A histidine on one strand of the target lay at the center of this site, where side chains from both strands of the binder converged on it. The target was CutC, a copper homeostasis protein from Spiroplasma, and the binder was a 65-residue miniprotein. Every structure and every effect on binding described here was computed, not measured.

Target sequence: MVMVRNNNGFNITDNDFKIFKRDIEFIKTTHASGIVCGILTKDNNIDVERISEIIKLAKPLKITFHRAFDEIFNKKQALEQLVKLGVTTVLTSGGQDNIVNNINKFKELKKLNLPIKILAAGGVNLENVNVLLKNSINDIHVGKCVHEDNIFNIINYKLINNIKNIA

Starting binder: MKRIYIDLETPKTWEEFDRVAERVAELLRAAGLADEEDPRDYVHFNDEDGINAMRKEVTRRLREQ

Predicted complex (target, then binder):
């Protein structure tokens, strides 16, 4: 999965959107299975028109909506919009804080039983992933794992073995 | 089902991308932390440098055809 991002926040200009579409066209020519993106209106709602256009352009790539979702006030409505648009996955902390402070809010979103994969994200690392697993949170996005160029494979083994010992 | 998705630093080449995705998914599946879905779904590259590296690699391959 490859993130399509803009350094100017989640409410983007028309020029930024042209760049987003160009980037998606390049990603479609690659081995990537999908994209991670998120676009909000200036009121912090899903930019339905732009997201709909991205989904059509990106086919057959999978679409994950990133933690721009956490800026949205009405998260239930937002999830329903993502389902209708054909988004398959969303990253959320359940609030505007770390996931470990929002476990109950996250579980409330999961209980909606919508046909979208909801990944617990935001401040998740190898030290705290156990907290989520012990709370029956089974779909988890672990944040950036640092690696050194000369030990990239060793870091991958250490990360997976640590997670394996939790399960 | 437990599913763990991982952010990694952006690889420099598609060969590295494919190797990482296959390796991570293989290890996750062996641990009961991934299903039989596409291994590329479990690895995220979420910075702008990743896109730029991928554009360079795609351009290089097209020139070599």
């Amino acid at each position: 999965m490859v993130m399509v991002r803009n350094n100017n926040g989640f409410n983007i200009t028309d020029n930024d959107f042209k760049i987003f579409k160009r980037d998606i066209e390049f990603i479609k020519t690659t081995h990537a299975s999908g994209i991670v993106c998120g676009i909000l209106t200036k009121d912090n709602n899903i930019d339905v028109e732009r997201i709909s256009e991205i989904i059509k352009l990106a086919k057959p790539l999978k679409i994950t909506f990133h933690r721009a979702f956490d800026e949205i006030f009405n998260k239930k409505q937002a999830l329903e919009q993502l389902v209708k648009l054909g988004v398959t996955t969303v990253l959320t902390s359940g609030g505007q804080d770390n996931i470990v402070n929002n476990i109950n809010k996250f579980k409330e979103l999961k209980k909606l039983n919508l046909p979208i994969k909801i990944l617990a994200a935001g401040g998740v690392n190898l030290e705290n992933v156990n907290v989520l697993l012990k709370n029956s949170i089974n779909d988890i996005h672990v944040g950036k794992c640092v690696h050194e160029d000369n030990i990239f494979n060793i870091i991958n083994y250490k990360l997976i073995n640590n997670i394996k010992n939790i399960a | 089902m437990k599913r763990i998705y991982i952010d990694l630093e952006t690889p420099k080449t598609w060969e590295e991308f494919d190797r990482v995705a296959e390796r991570v998914a293989e290890l996750l599946r062996a641990a009961g932390l991934a299903d039989e879905e596409d291994p590329r779904d479990y690895v995220h590259f979420n910075d702008e440098d990743g896109i730029n590296a991928m554009r360079k690699e795609v351009t290089r391959r097209l020139r070599e055809q």

That histidine was H141. The binder's first strand paired with the target backbone beside it, its second strand paired with target M1 and M3, and its two helices rested against target helices. In each round, a script made substitutions in the working design, the best binder up to that point, and the variant was compared with it.

Round 1 tried R23M/L33Y. Binder R23, on the first helix, had no steady contact, and L33, in a loop, lay against target I163. Grafting the pair onto the starting design loosened its predicted grip. M23 reached target F152 and Y33 stayed on I163, but binder I4 lost its packing against target I140. The bulkier tyrosine may have disturbed the fit nearby, though its effect could not be separated from the methionine's.

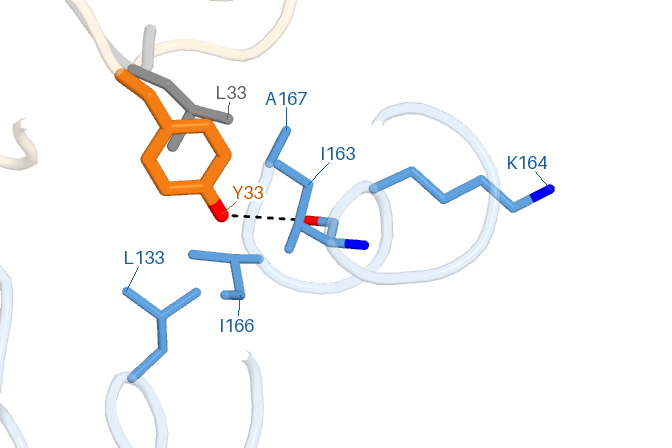
L33Y beside target I163 and K164, with the old side chain in gray, the new one in orange and target residues in blue. Each close-up shows one of several predicted models, with close polar atoms joined by dashes; the text follows the consensus of the predictions, so the two can differ.

Round 2 tried E9L/W14R/A31P. Binder E9 hydrogen-bonded to target H147 from a loop, while on the first helix W14 touched target T30 and A31 had no stable partner. For this variant, the predicted strength of binding shrank sharply. No reliable pose emerged, so new contacts could not be read. Proline lacks the amide hydrogen that a helix needs, which made A31P one plausible cause.

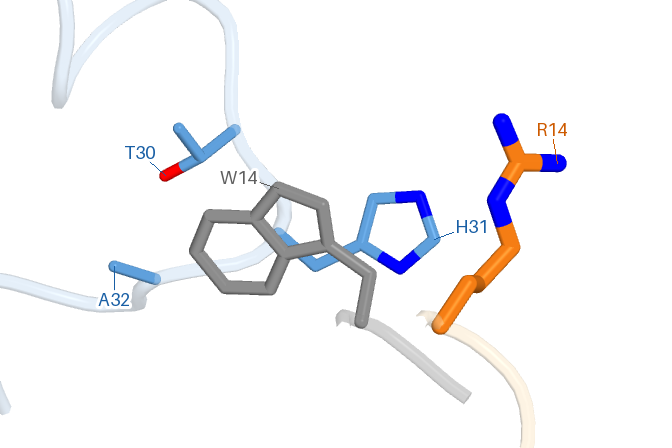
W14R near target T30, H31 and A32, with the variant laid onto the earlier design's pose.

Round 3 tried M1I at the binder's N-terminus, where the methionine only grazed target N138 and D139. Once it was introduced, the design became a weaker binder in the model. The isoleucine settled among target V129, L133, N138, I140 and I163, while binder K2, E9 and V20 lost packing elsewhere. The contacts did not clearly explain the result, but a well-surrounded new side chain was evidently no guarantee of a gain.

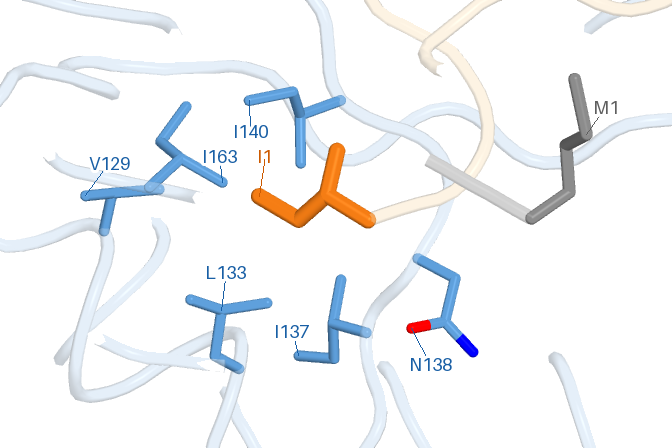
M1I among target V129, L133, I140 and I163, with the old binder laid onto the new pose.

Round 4 tried E9P/W14L/I51F. Binder E9 and W14 touched target H147 and T30, and I51, on the second helix, barely reached target V2 and M3. The trio seemed to enhance predicted affinity, and it became the working design. P9 lay against target I151, L14 kept the T30 contact, and F51 packed against target V2, D23, F26 and I27. A large ring filling this mostly nonpolar pocket was the likeliest source of the gain, although no substitution was tested alone.

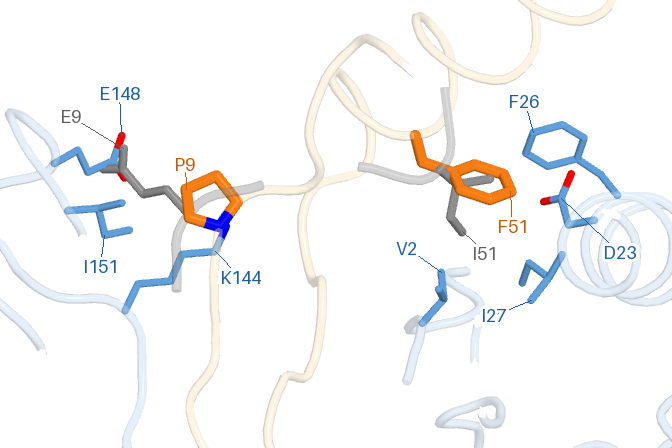
I51F and E9P, with target V2, D23, F26, I27 and I151.

Round 5 tried I4D/F45L, one on each binder strand. I4 packed against target I140, and F45 made backbone hydrogen bonds to target M1 and M3. With these substitutions, the binder's modelled hold loosened greatly, and its placement became uncertain. Aspartate is poorly suited both to strands and to nonpolar neighbors, so it may have undermined the pairing. The smaller leucine could also have contributed.

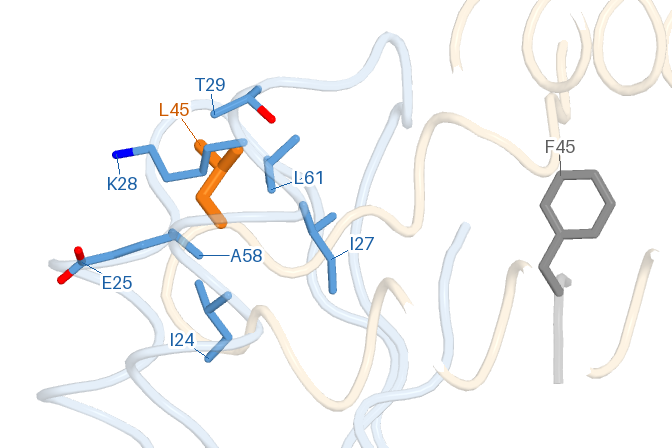
F45L with target I24, I27 and L61, the variant laid onto the earlier design's pose.

Round 6 tried V43R/F51N. Binder V43, on the second strand, bonded to target M1 through its backbone, and F51 occupied the pocket by target F26. Grafting these onto the working design greatly loosened its predicted grip. The model found no trustworthy arrangement of the two chains. A small polar asparagine probably could not fill the space left by the ring, and the long, charged arginine may have disrupted the strand.

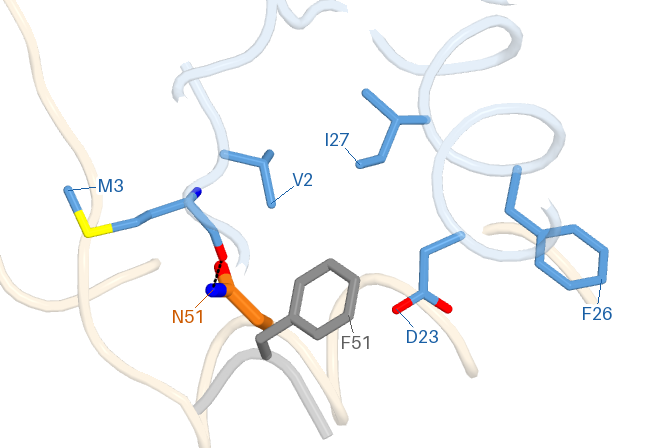
F51N with target V2, M3, D23, F26 and I27.

Round 7 tried N46Q/F51Y. Binder N46, on the second strand, packed on target M3 and hydrogen-bonded to R5 and K144, while F51 sat in its pocket. For this variant, the computed strength of binding shrank. Q46 kept the M3 contact but bonded only to R5, through the backbone. Y51 retained the ring's packing and added hydrogen bonds to target D23. Those bonds may not have repaid the cost of taking a hydroxyl out of water, though the glutamine could equally have been responsible.

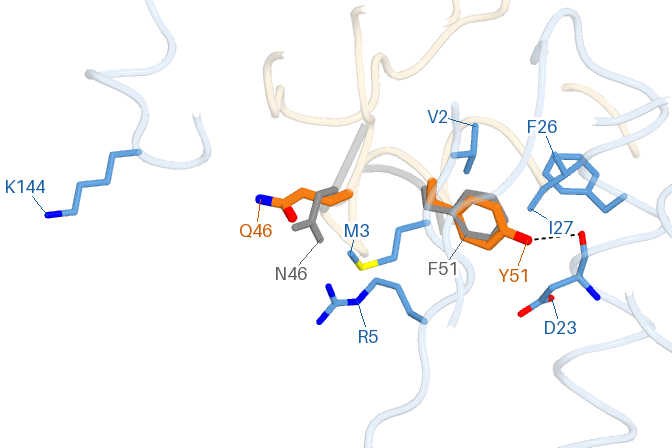
F51Y and N46Q, with target M3, R5, D23, F26 and K144.

Round 8 tried F17I/N46S. Binder F17, on the first helix, touched target V2 and A32, and N46 had the partners just described. Once both were introduced, the binder was predicted to be neither tighter nor weaker, and the working design was retained. I17 touched target H31 instead, and S46 made the same contacts that glutamine had. Either both positions tolerated smaller side chains or the effects cancelled.

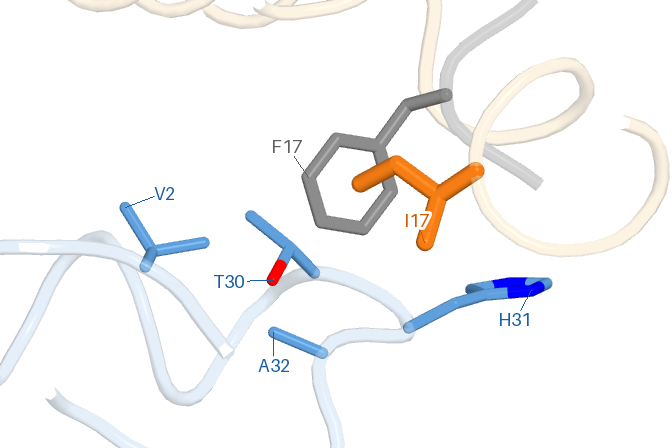
F17I with target V2, T30, H31 and A32.

Round 9 tried R3M/F45H. Binder R3, on the first strand, formed a salt bridge with target D139 and sat near the like charge of target K117, while F45 paired with the target's N-terminal strand. The combination seemed to diminish affinity in the prediction. Both positions kept their backbone hydrogen bonds, but methionine could only pack against D139. Losing the salt bridge may have outweighed any relief from repulsion, and the more polar histidine was a second possible cost.

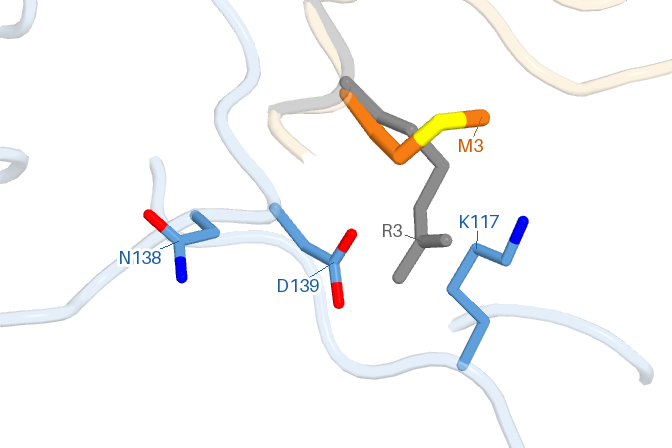
R3M with target K117, N138 and D139.

Round 10 tried R3F/D7N/F17W. Binder R3 paired with target D139, and F17 touched target V2 and A32. D7, on the first strand, hydrogen-bonded to target H141 and packed against G143 and K144. With all three changed, the predicted hold loosened markedly. F3 made no salt bridge, N7 lost the H141 bond and the K144 contact, and W17 added target T30. The removal of two charges that complemented the target was a plausible cause.

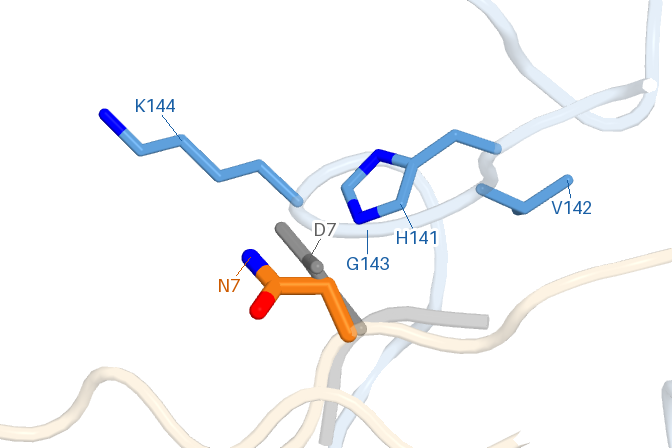
D7N with target H141, V142, G143 and K144.

Round 11 tried N46D/E48I. Binder N46 lay between target R5 and K144, and E48, on the second helix, packed on R5 and hydrogen-bonded to target N7. Grafting the pair onto the working design improved its predicted grip, and both were carried forward. D46 formed a salt bridge with R5 and packed against K144, while I48 lay against target R5 and N6. A short acidic side chain probably suited the two positive neighbors, though the isoleucine may have shared the credit.

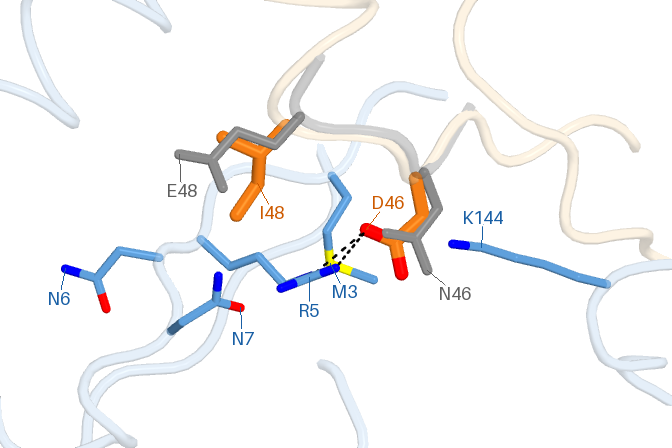
N46D and E48I, with target M3, R5, N6, N7 and K144.

Round 12 tried R3W/L27A. Binder R3 still paired with target D139, and L27, on the first helix, packed against target F152, I155 and N156. For this variant, the expected strength of binding shrank steeply. W3 lay against target K117 and D139 without a salt bridge, and A27 reached only F152. Either loss could have mattered. Every replacement of R3 had now fared worse, but always alongside other substitutions.

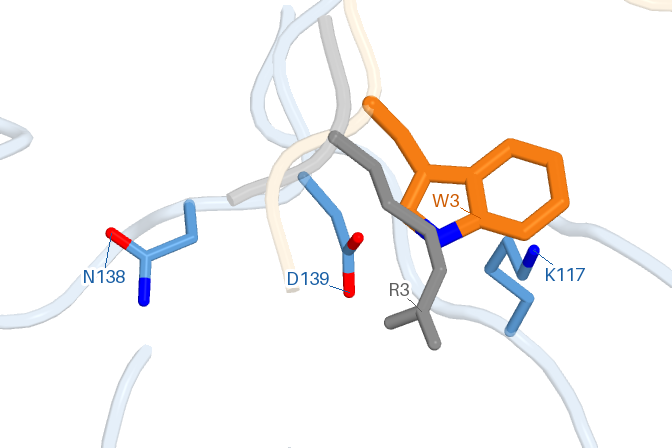
R3W with target K117, N138 and D139.

Round 13 tried H44Y alone. Binder H44, on the second strand, packed against target M1, V36 and H141 and hydrogen-bonded to H141. Once tyrosine was introduced, the design became a weaker binder by prediction. The longer side chain reached target L91 and bonded to T64, but the bond to H141 disappeared, and binder I48 lost its packing. Histidine's size and its link to the central target residue apparently counted for more than extra reach.

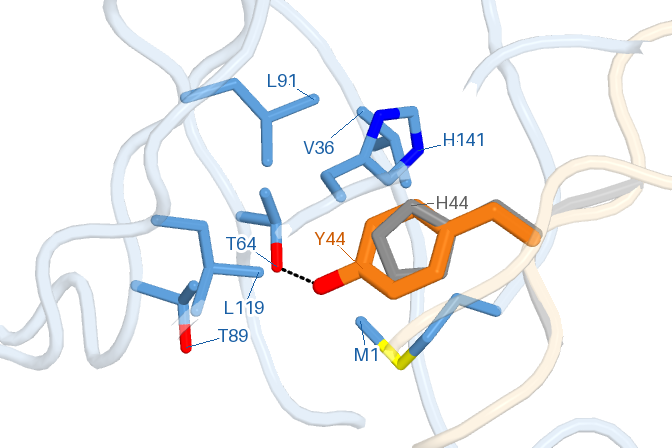
H44Y with target M1, V36, T64, L91 and H141.

Round 14 tried F51R, replacing the ring that packed against target V2, D23, F26 and I27. This seemed to diminish computed affinity severely. The arginine gained a salt bridge to D23 and a bond to the backbone of target M3, but lost V2. As a lone substitution, it gave the clearest evidence that the pocket favored a nonpolar ring over polar bonds, consistent with the asparagine and tyrosine variants.

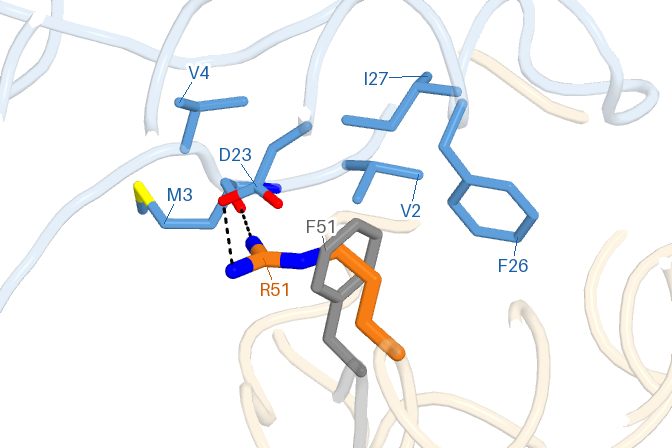
F51R with target V2, M3, D23, F26 and I27.

Round 15 tried D38N in a binder loop, where the aspartate rested against target S33. With it, the modelled hold tightened, and the variant became the working design. N38 hydrogen-bonded to target K62, while binder D7 and R40 each lost a hydrogen bond to the target. The contacts did not fully account for the gain. Removing one charge from a loop crowded with acidic residues may have let it sit more comfortably.

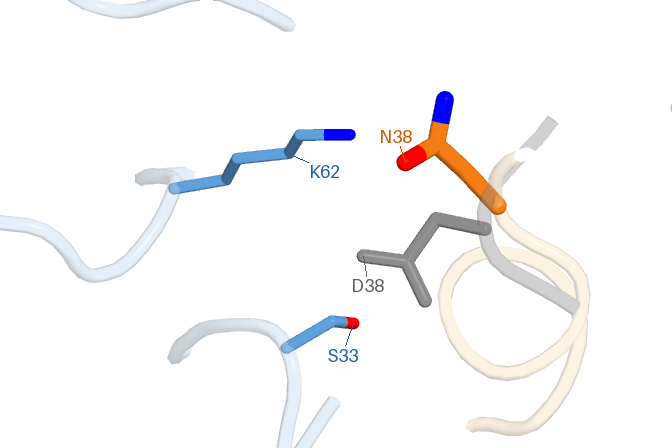
D38N with target S33 and K62.

Round 16 tried P9K/A31R/D47Y. Binder P9 touched target H147, A31 packed against target I160, and D47, in a loop, brushed target K144. Grafting these onto the working design drastically loosened its predicted grip and left no dependable pose. Placing arginine where alanine had faced a nonpolar side chain was one possible cause, but the three effects could not be separated.

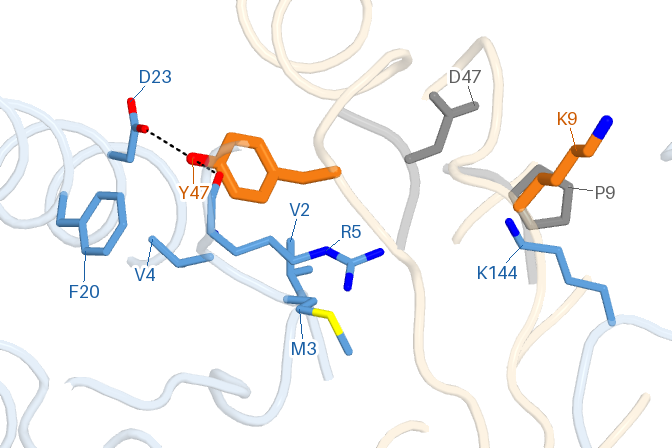
P9K and D47Y, with target V2, M3, R5 and K144.

The best design overall was the one from round 15, carrying E9P/W14L/D38N/N46D/E48I/I51F. It was predicted to bind far better than the starting design, and its interface was modelled with confidence.

Final binder: MKRIYIDLPTPKTLEEFDRVAERVAELLRAAGLADEENPRDYVHFDDIDGFNAMRKEVTRRLREQ

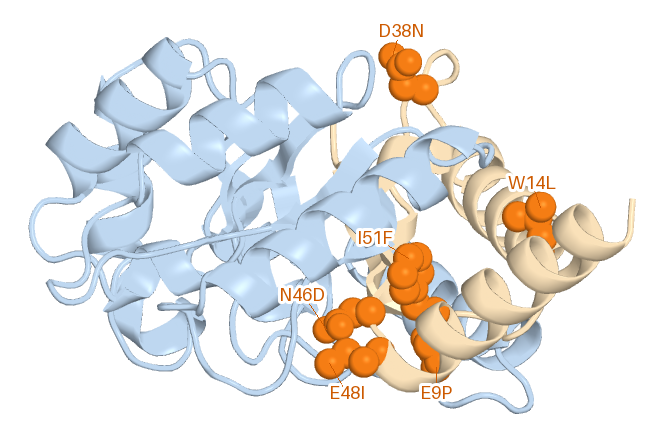
The final complex, with the target in pale blue, the binder in pale orange and side chains that differ from the start as orange spheres.

The predictions favored a binder with two paired strands: residues 3, 5 and 7 along target N138 to V142, and residues 43 and 45 along target M1 to M3. On that frame, the best-supported choices were phenylalanine at binder position 51 for the pocket by target F26, histidine at 44 beside target H141, and asparagine at 38 near target K62. Combined substitutions suggested, less firmly, arginine at 3 for target D139, aspartate at 7 and 46 near target K144 and R5, and nonpolar side chains at 4, 27 and 31 against target I140, F152 and I160.

The predictions disfavored polar or charged groups at binder position 51, tyrosine at 44 and isoleucine at 1, even where these added contacts. Variants that put a new charge at 4 or 43, or proline or arginine at 31, had no reliable pose, so those substitutions also looked best avoided, although none was tested alone.